# Shaping a minibinder against a BFN domain

The target is a BFN domain-containing protein from Planctomycetota, possibly a single domain of it: MHGGQDRCRRSVHRSQSATDRDLAMPVQMQLARIIISELTESQIIFLREVEGDREFPIVIGIFEATSIDKRVKQASFQPPRPLTHDLIVNTAEALGASVDSILINELDQQTYYAQLRLKTASGELIEIDSRPSDAIAVAVTFDPPLPIYVSETVLEEAISGMP

The starting binder has 84 residues: ELKKFFRIIDADGKNYYDIYAEKLKNGSYKIKVEDEDGDVVVAMTVDLDPKSGVVVIHLDPDSKDEDADELIRSVLIIFKFFKI

Folding the sequences together gives this model.
Amino acid sequence: MHGGQDRCRRSVHRSQSATDRDLAMPVQMQLARIIISELTESQIIFLREVEGDREFPIVIGIFEATSIDKRVKQASFQPPRPLTHDLIVNTAEALGASVDSILINELDQQTYYAQLRLKTASGELIEIDSRPSDAIAVAVTFDPPLPIYVSETVLEEAISGMP
Amino acid sequence: ELKKFFRIIDADGKNYYDIYAEKLKNGSYKIKVEDEDGDVVVAMTVDLDPKSGVVVIHLDPDSKDEDADELIRSVLIIFKFFKI
């Protein structure tokens, strides 16, 4: 019984002929900054192109923001017990997979969708549906952080919605 | 009275800025952004039109930080998402 694998079926990586959107290479992004307040339940992160100047914000929850904040403040941060995002990595590794990268591949009605991308020992790619906040929190548990990708169409749409 | 509202943290974790805000009687916001040393690096008044959502910013002449544009954009995004 593999419930996590069933979620991946809806976001199966396509090997069929590309649409115009599928022809665009995803853009590598990096975490640029975090905006935090104890007075609100929602926080903001910014992603910026590694090779360029485009950036956009994502609204995230306080718990994911706190996890990300701890890692950016101290690259060698090692909690006494595994935190949730550490546990995700540990679980993948215990099953013989590694966490490869993150892809933010859809923006629908102001909601961003992401994939946590795993590779098995045989080299098979597994795409796990994730909130961008959780995927990024996983990425920053690594030093250096895992690559974060954003599809070109999502990046263009995100920027066009900015003030 | 200005109250600490948000903190902006650069992704390298080395620098942060504190945003202080006070809502004025006329509905405007008085905003100060301070660096880690407590120096004011952006000072401005933000006027919100609650019907249109249009934001007008009046920068004080004392806003002198070379990265002021990035800090101002961050404040604008806060107002967009949180309707302060």

The site has two parts. The binder's first strand pairs with an edge of the target's sheet, making backbone hydrogen bonds to Ala32, Ile34, Ile36 and Ser37. Alongside it, the binder's helix covers a hydrophobic patch formed by target Ile35, Ile44, Phe46, Pro57, Val59 and Pro163, bordered by Arg33 and Arg48.

All structures and outcomes here are computed predictions, with no binding measurements behind them. Each mutant is built on the baseline, the best design so far, and compared with it.

## 1. E70L

E70L, in the binder's helix, is predicted to be tolerated, and the baseline stays. Glu70 forms salt bridges with target Arg33 and Arg48, whereas leucine simply rests against Arg33. Packing against an arginine's long side chain may compensate for the lost charge pairs.

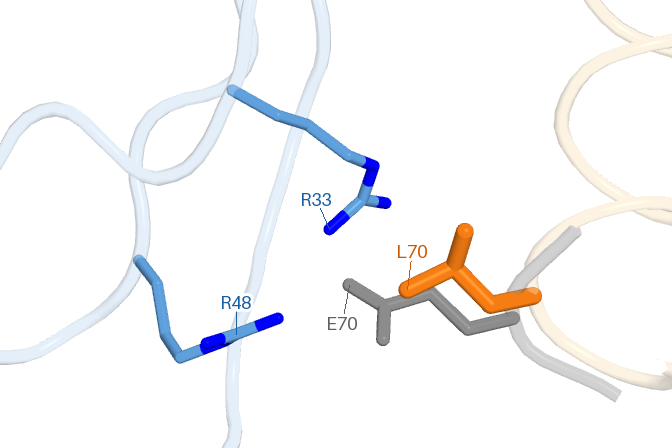
E70L beside target Arg33 and Arg48, with the old side chain gray, the new one orange and target residues blue. Each close-up shows one of several predicted models, with close polar atoms joined by dashes; the text counts only contacts that most of the models share.

## 2. R7W/F81Y

The R7W/F81Y mutant is predicted to bind more weakly and is dropped. On the strand, Trp7 keeps arginine's backbone hydrogen bond to target Ile36 and adds packing against Ile36 and Glu38. On the helix, Tyr81 meets target Ile44, Pro57 and Val59, as phenylalanine does. Burying a hydroxyl there could be costly, but neither swap is tested alone.

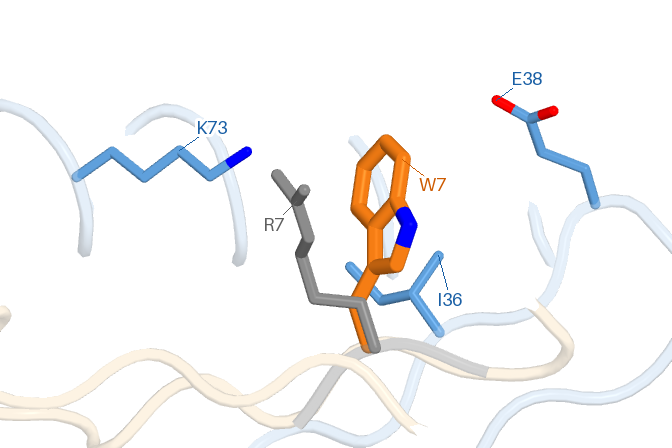
R7W with target Ile36, Glu38 and Lys73.

## 3. K80F

K80F is predicted to boost binding greatly and joins the baseline. Lys80, late in the helix, lies against target Pro163 and hydrogen-bonds to the backbone of Gly161. Phenylalanine gives up that bond but keeps the proline contact, and aromatic rings often stack well on proline, a plausible source of the gain. Nearby packing also shifts: binder Ile78 gains target Phe46 and binder Phe82 gains Ile35 and Ser37, while binder Ile77 and Phe81 lose some contacts.

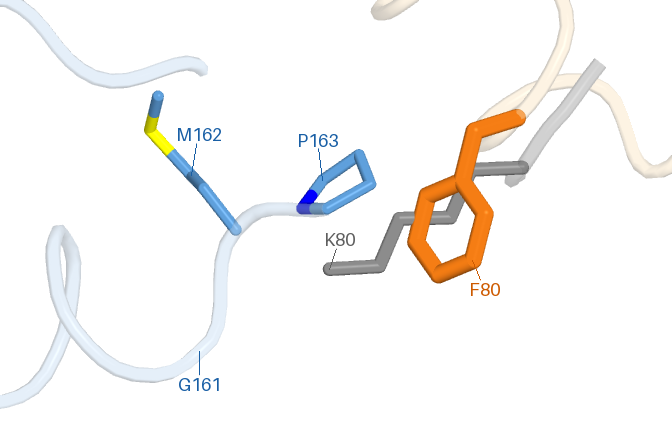
K80F with target Gly161, Met162 and Pro163.

## 4. A11V

Predicted binding is about the same with A11V, so the swap is not kept. Ala11, in the loop after the first strand, touches target Leu31 and Ala32 and pairs with the Ala32 backbone. Valine preserves all this and also reaches target Ile34 and Val72. Losses elsewhere, including binder Ile8 against target Arg33, may offset the extra packing.

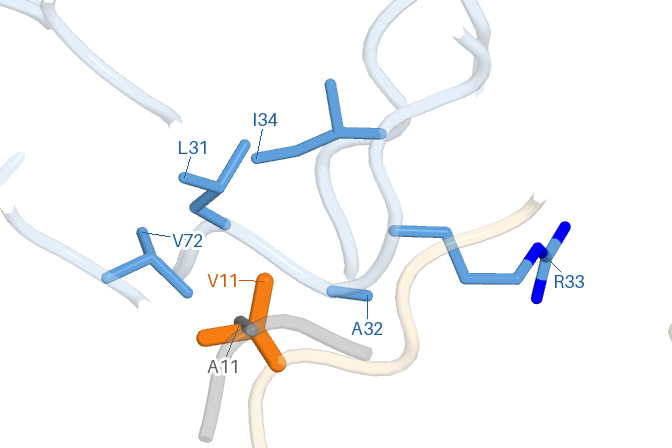
A11V with target Leu31, Ala32, Arg33, Ile34 and Val72.

## 5. A11V/F82K

A11V/F82K is predicted to be damaging. Val11 behaves as before, and since it is neutral alone, the loss points to F82K. Binder Phe82 sits against target Ile35, Ser37, Thr40 and Ile44, while lysine finds no lasting partner. A flexible, charged chain seems a poor substitute for a ring here.

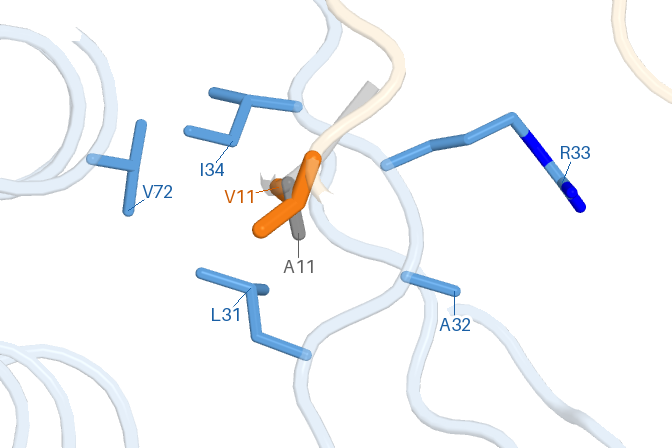
The A11V swap of this pair, with target Leu31 through Ile34 and Val72.

## 6. R73F

R73F, in the helix, is predicted to diminish binding. Binder Arg73 only grazes target Met162, whereas phenylalanine settles against both Met162 and Phe46. Meanwhile, binder Ile78 and Phe82 lose the contacts they gained with K80F. The new ring may compete with Ile78 for target Phe46 and shift the helix.

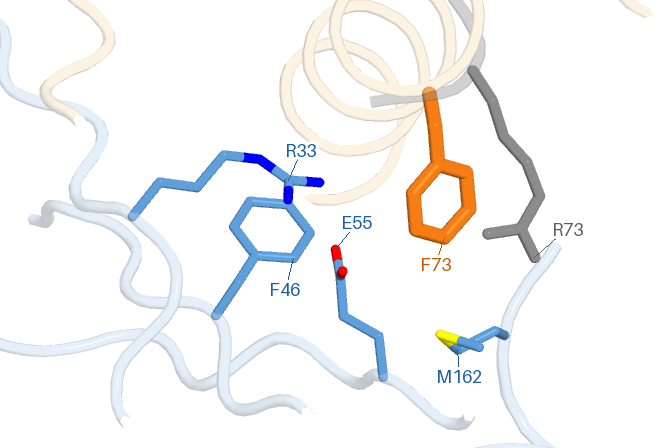
R73F with target Arg33, Phe46, Glu55 and Met162.

## 7. F5W/F80Y

The F5W/F80Y mutant is predicted to bind more tightly and becomes the baseline. On the strand, Trp5 keeps the backbone hydrogen bond to target Ser37 but loses phenylalanine's packing against Leu39 and Thr40. Tyr80 stays on target Pro163 and hydrogen-bonds to the Gly161 backbone, combining phenylalanine's ring with a bond like the original lysine's. That is an appealing explanation, although the credit cannot be divided between the swaps.

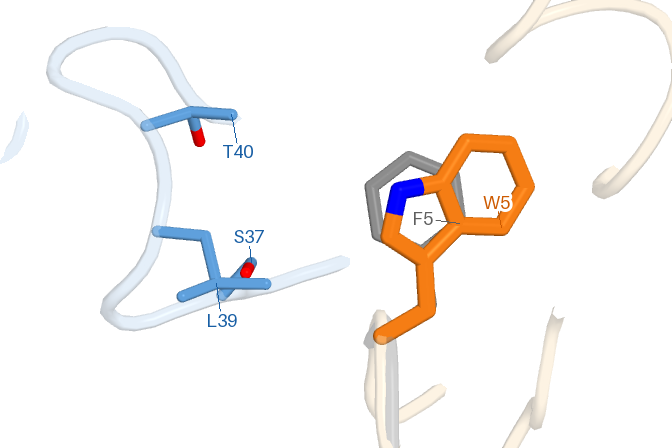
F5W with target Ser37, Leu39 and Thr40.

## 8. W5Y

With W5Y, predicted binding is weaker, so Trp5 stays. Tyrosine retains the bond to target Ser37 and adds contact with Leu39, but binder Phe6 loses target Ile36 and binder Ile8 loses target Ile35. Tryptophan may help indirectly, by seating the rest of the strand.

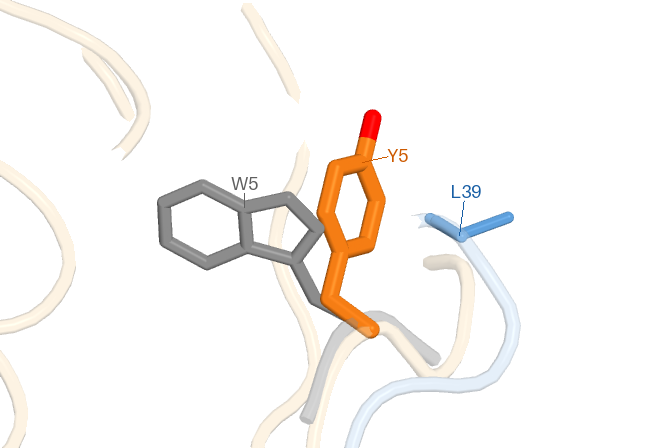
W5Y with target Leu39.

## 9. I9E/D10Q

The strand swaps I9E/D10Q are predicted to be tolerated, leaving the baseline unchanged. Glu9 keeps the backbone pairing with target Ile34 and trades isoleucine's packing against Ile36 for contact with Ile34 and Lys73. It forms a salt bridge with that lysine but also approaches the target's negatively charged Asp69, so attraction and repulsion may cancel. Binder residue 10 only brushes the target in either form.

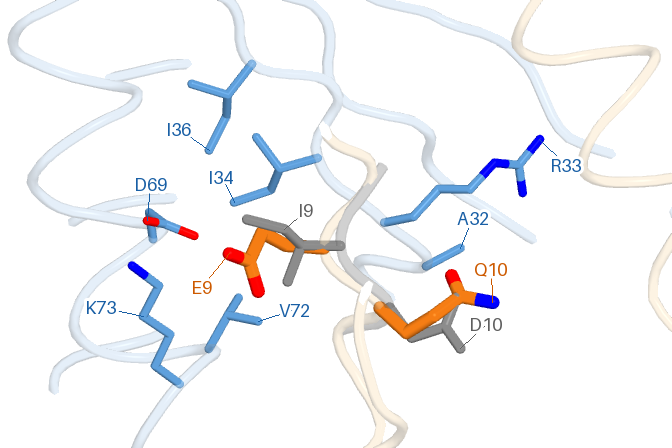
I9E/D10Q with target residues including Ile34, Ile36, Asp69 and Lys73.

## 10. I9V/E70Q

I9V/E70Q is predicted to diminish binding. The shorter Val9 maintains the backbone bond to target Ile34 but no longer reaches Ile36. Gln70 replaces the salt bridges to target Arg33 and Arg48 with a hydrogen bond and packing at Arg33. Earlier mutants tolerate each of these losses with other side chains in place, so the cause remains unclear.

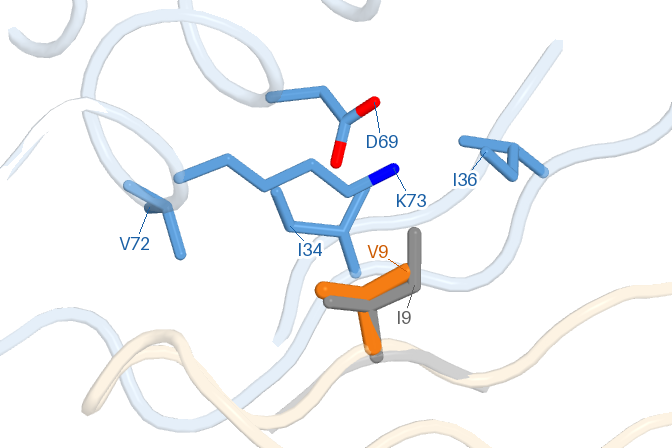
I9V with target Ile34, Ile36, Asp69, Val72 and Lys73.

## 11. F6T/G13L

Predicted binding is far weaker with F6T/G13L. Binder Phe6 spans target Ile35, Ile36 and Ser37, while threonine reaches only Ser37. In the binder's loop, Gly13 skims target Val72, and leucine makes no stable contact. Removing the ring probably leaves hydrophobic surface uncovered, and replacing glycine may strain the loop. Either could account for the drop.

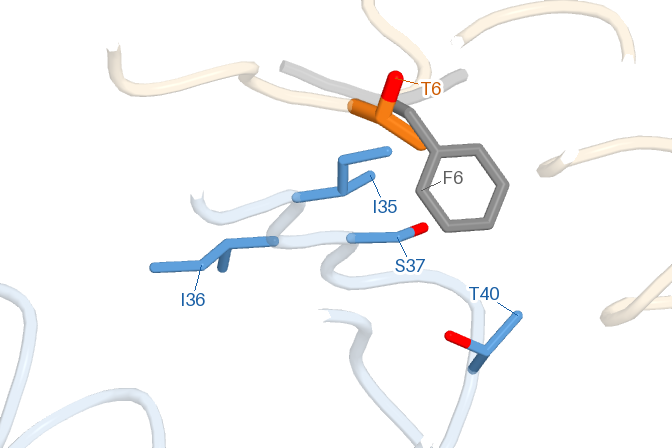
F6T with target Ile35, Ile36, Ser37 and Thr40.

## 12. W5M

The W5M mutant is predicted to bind more weakly. Methionine pairs with the backbone of target Glu38 in place of the Ser37 bond and touches Leu39, while binder Phe6 and Ile9 both lose their packing against target Ile36. As with tyrosine, reaching Leu39 seems not to repay looser contact along the strand.

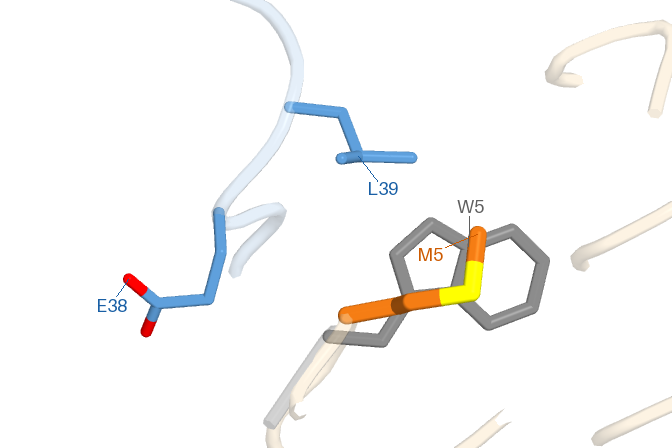
W5M with target Glu38 and Leu39.

## 13. F6Q/I78F

F6Q/I78F is predicted to be severely damaging. In the baseline, strand residue Phe6 and helix residue Ile78 converge on target Ile35. The mutant cannot be placed reliably on the target, so its contacts offer no explanation. A polar glutamine and a bulkier phenylalanine could each disrupt that shared packing.

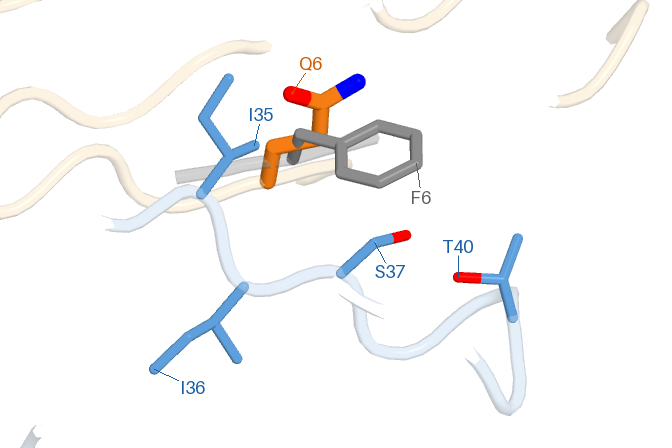
F6Q with target Ile35, Ile36, Ser37 and Thr40.

## 14. F82Y

F82Y is predicted to be tolerated but is not carried forward. Tyrosine keeps phenylalanine's contacts with target Thr40, Ser42 and Ile44 and adds a hydrogen bond to the Ser42 backbone. Together with the lysine result, this suggests that the ring matters more than the added bond.

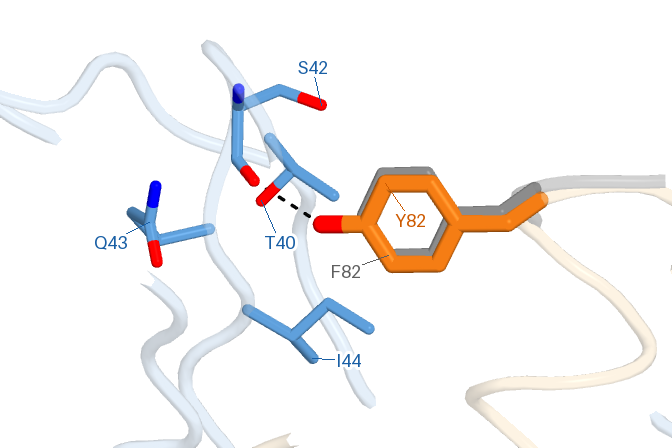
F82Y with target Thr40, Ser42, Gln43 and Ile44.

## 15. K4I/I9L

The strand mutant K4I/I9L is predicted to bind much more weakly. Binder Lys4 has only a glancing contact with target Leu39, and isoleucine has nothing persistent. Leu9 keeps the backbone bond to target Ile34 and the packing against Ile36, and adds packing against Ile34. Binder Phe6 loses target Ile36, but the contacts do not explain so large a loss.

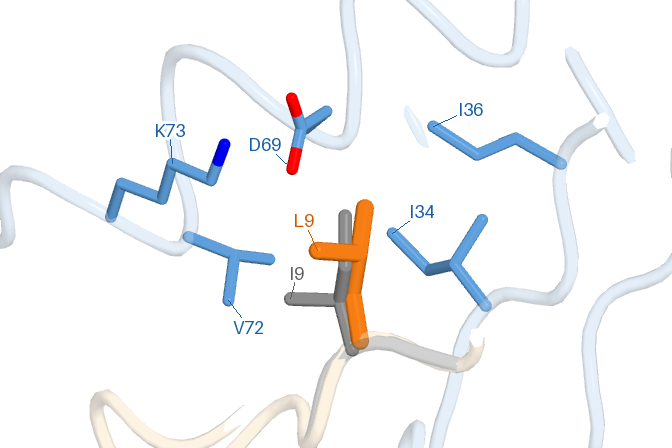
I9L with target Ile34, Ile36, Asp69, Val72 and Lys73.

## The final design and what the target wants

The best design is mutant 7: ELKKWFRIIDADGKNYYDIYAEKLKNGSYKIKVEDEDGDVVVAMTVDLDPKSGVVVIHLDPDSKDEDADELIRSVLIIFYFFKI

It differs from the start by F5W/K80Y and is predicted to bind far more tightly, with a confidently modelled interface.

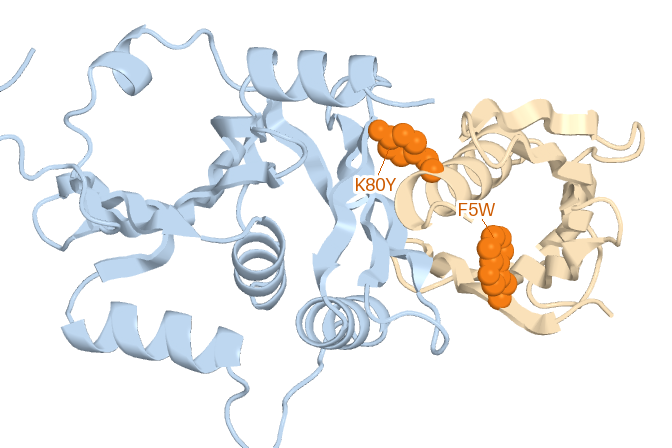
The final complex, with the target pale blue, the binder pale orange and the F5W/K80Y side chains as orange spheres.

The predictions favor a binder whose residues 5, 7, 9 and 11 make backbone hydrogen bonds along the target's strand. Tryptophan is preferred to tyrosine or methionine at position 5. Phe6 and Ile78, which cover target Ile35, look worth preserving, as does Ile9, although the evidence comes from paired swaps and Glu9 is tolerated alongside Gln10.

On the helix, the clearest predicted gain comes from an aromatic ring at position 80 against target Pro163, with tyrosine also bonding to Gly161. Hydrophobic Ile77 and Phe81 cover the target's central patch, and position 82 suits phenylalanine or tyrosine. Position 70 accepts glutamate or leucine beside target Arg33. The predictions argue against lysine at binder position 82, phenylalanine at 73, and new local contacts that come at the expense of packing along the strand.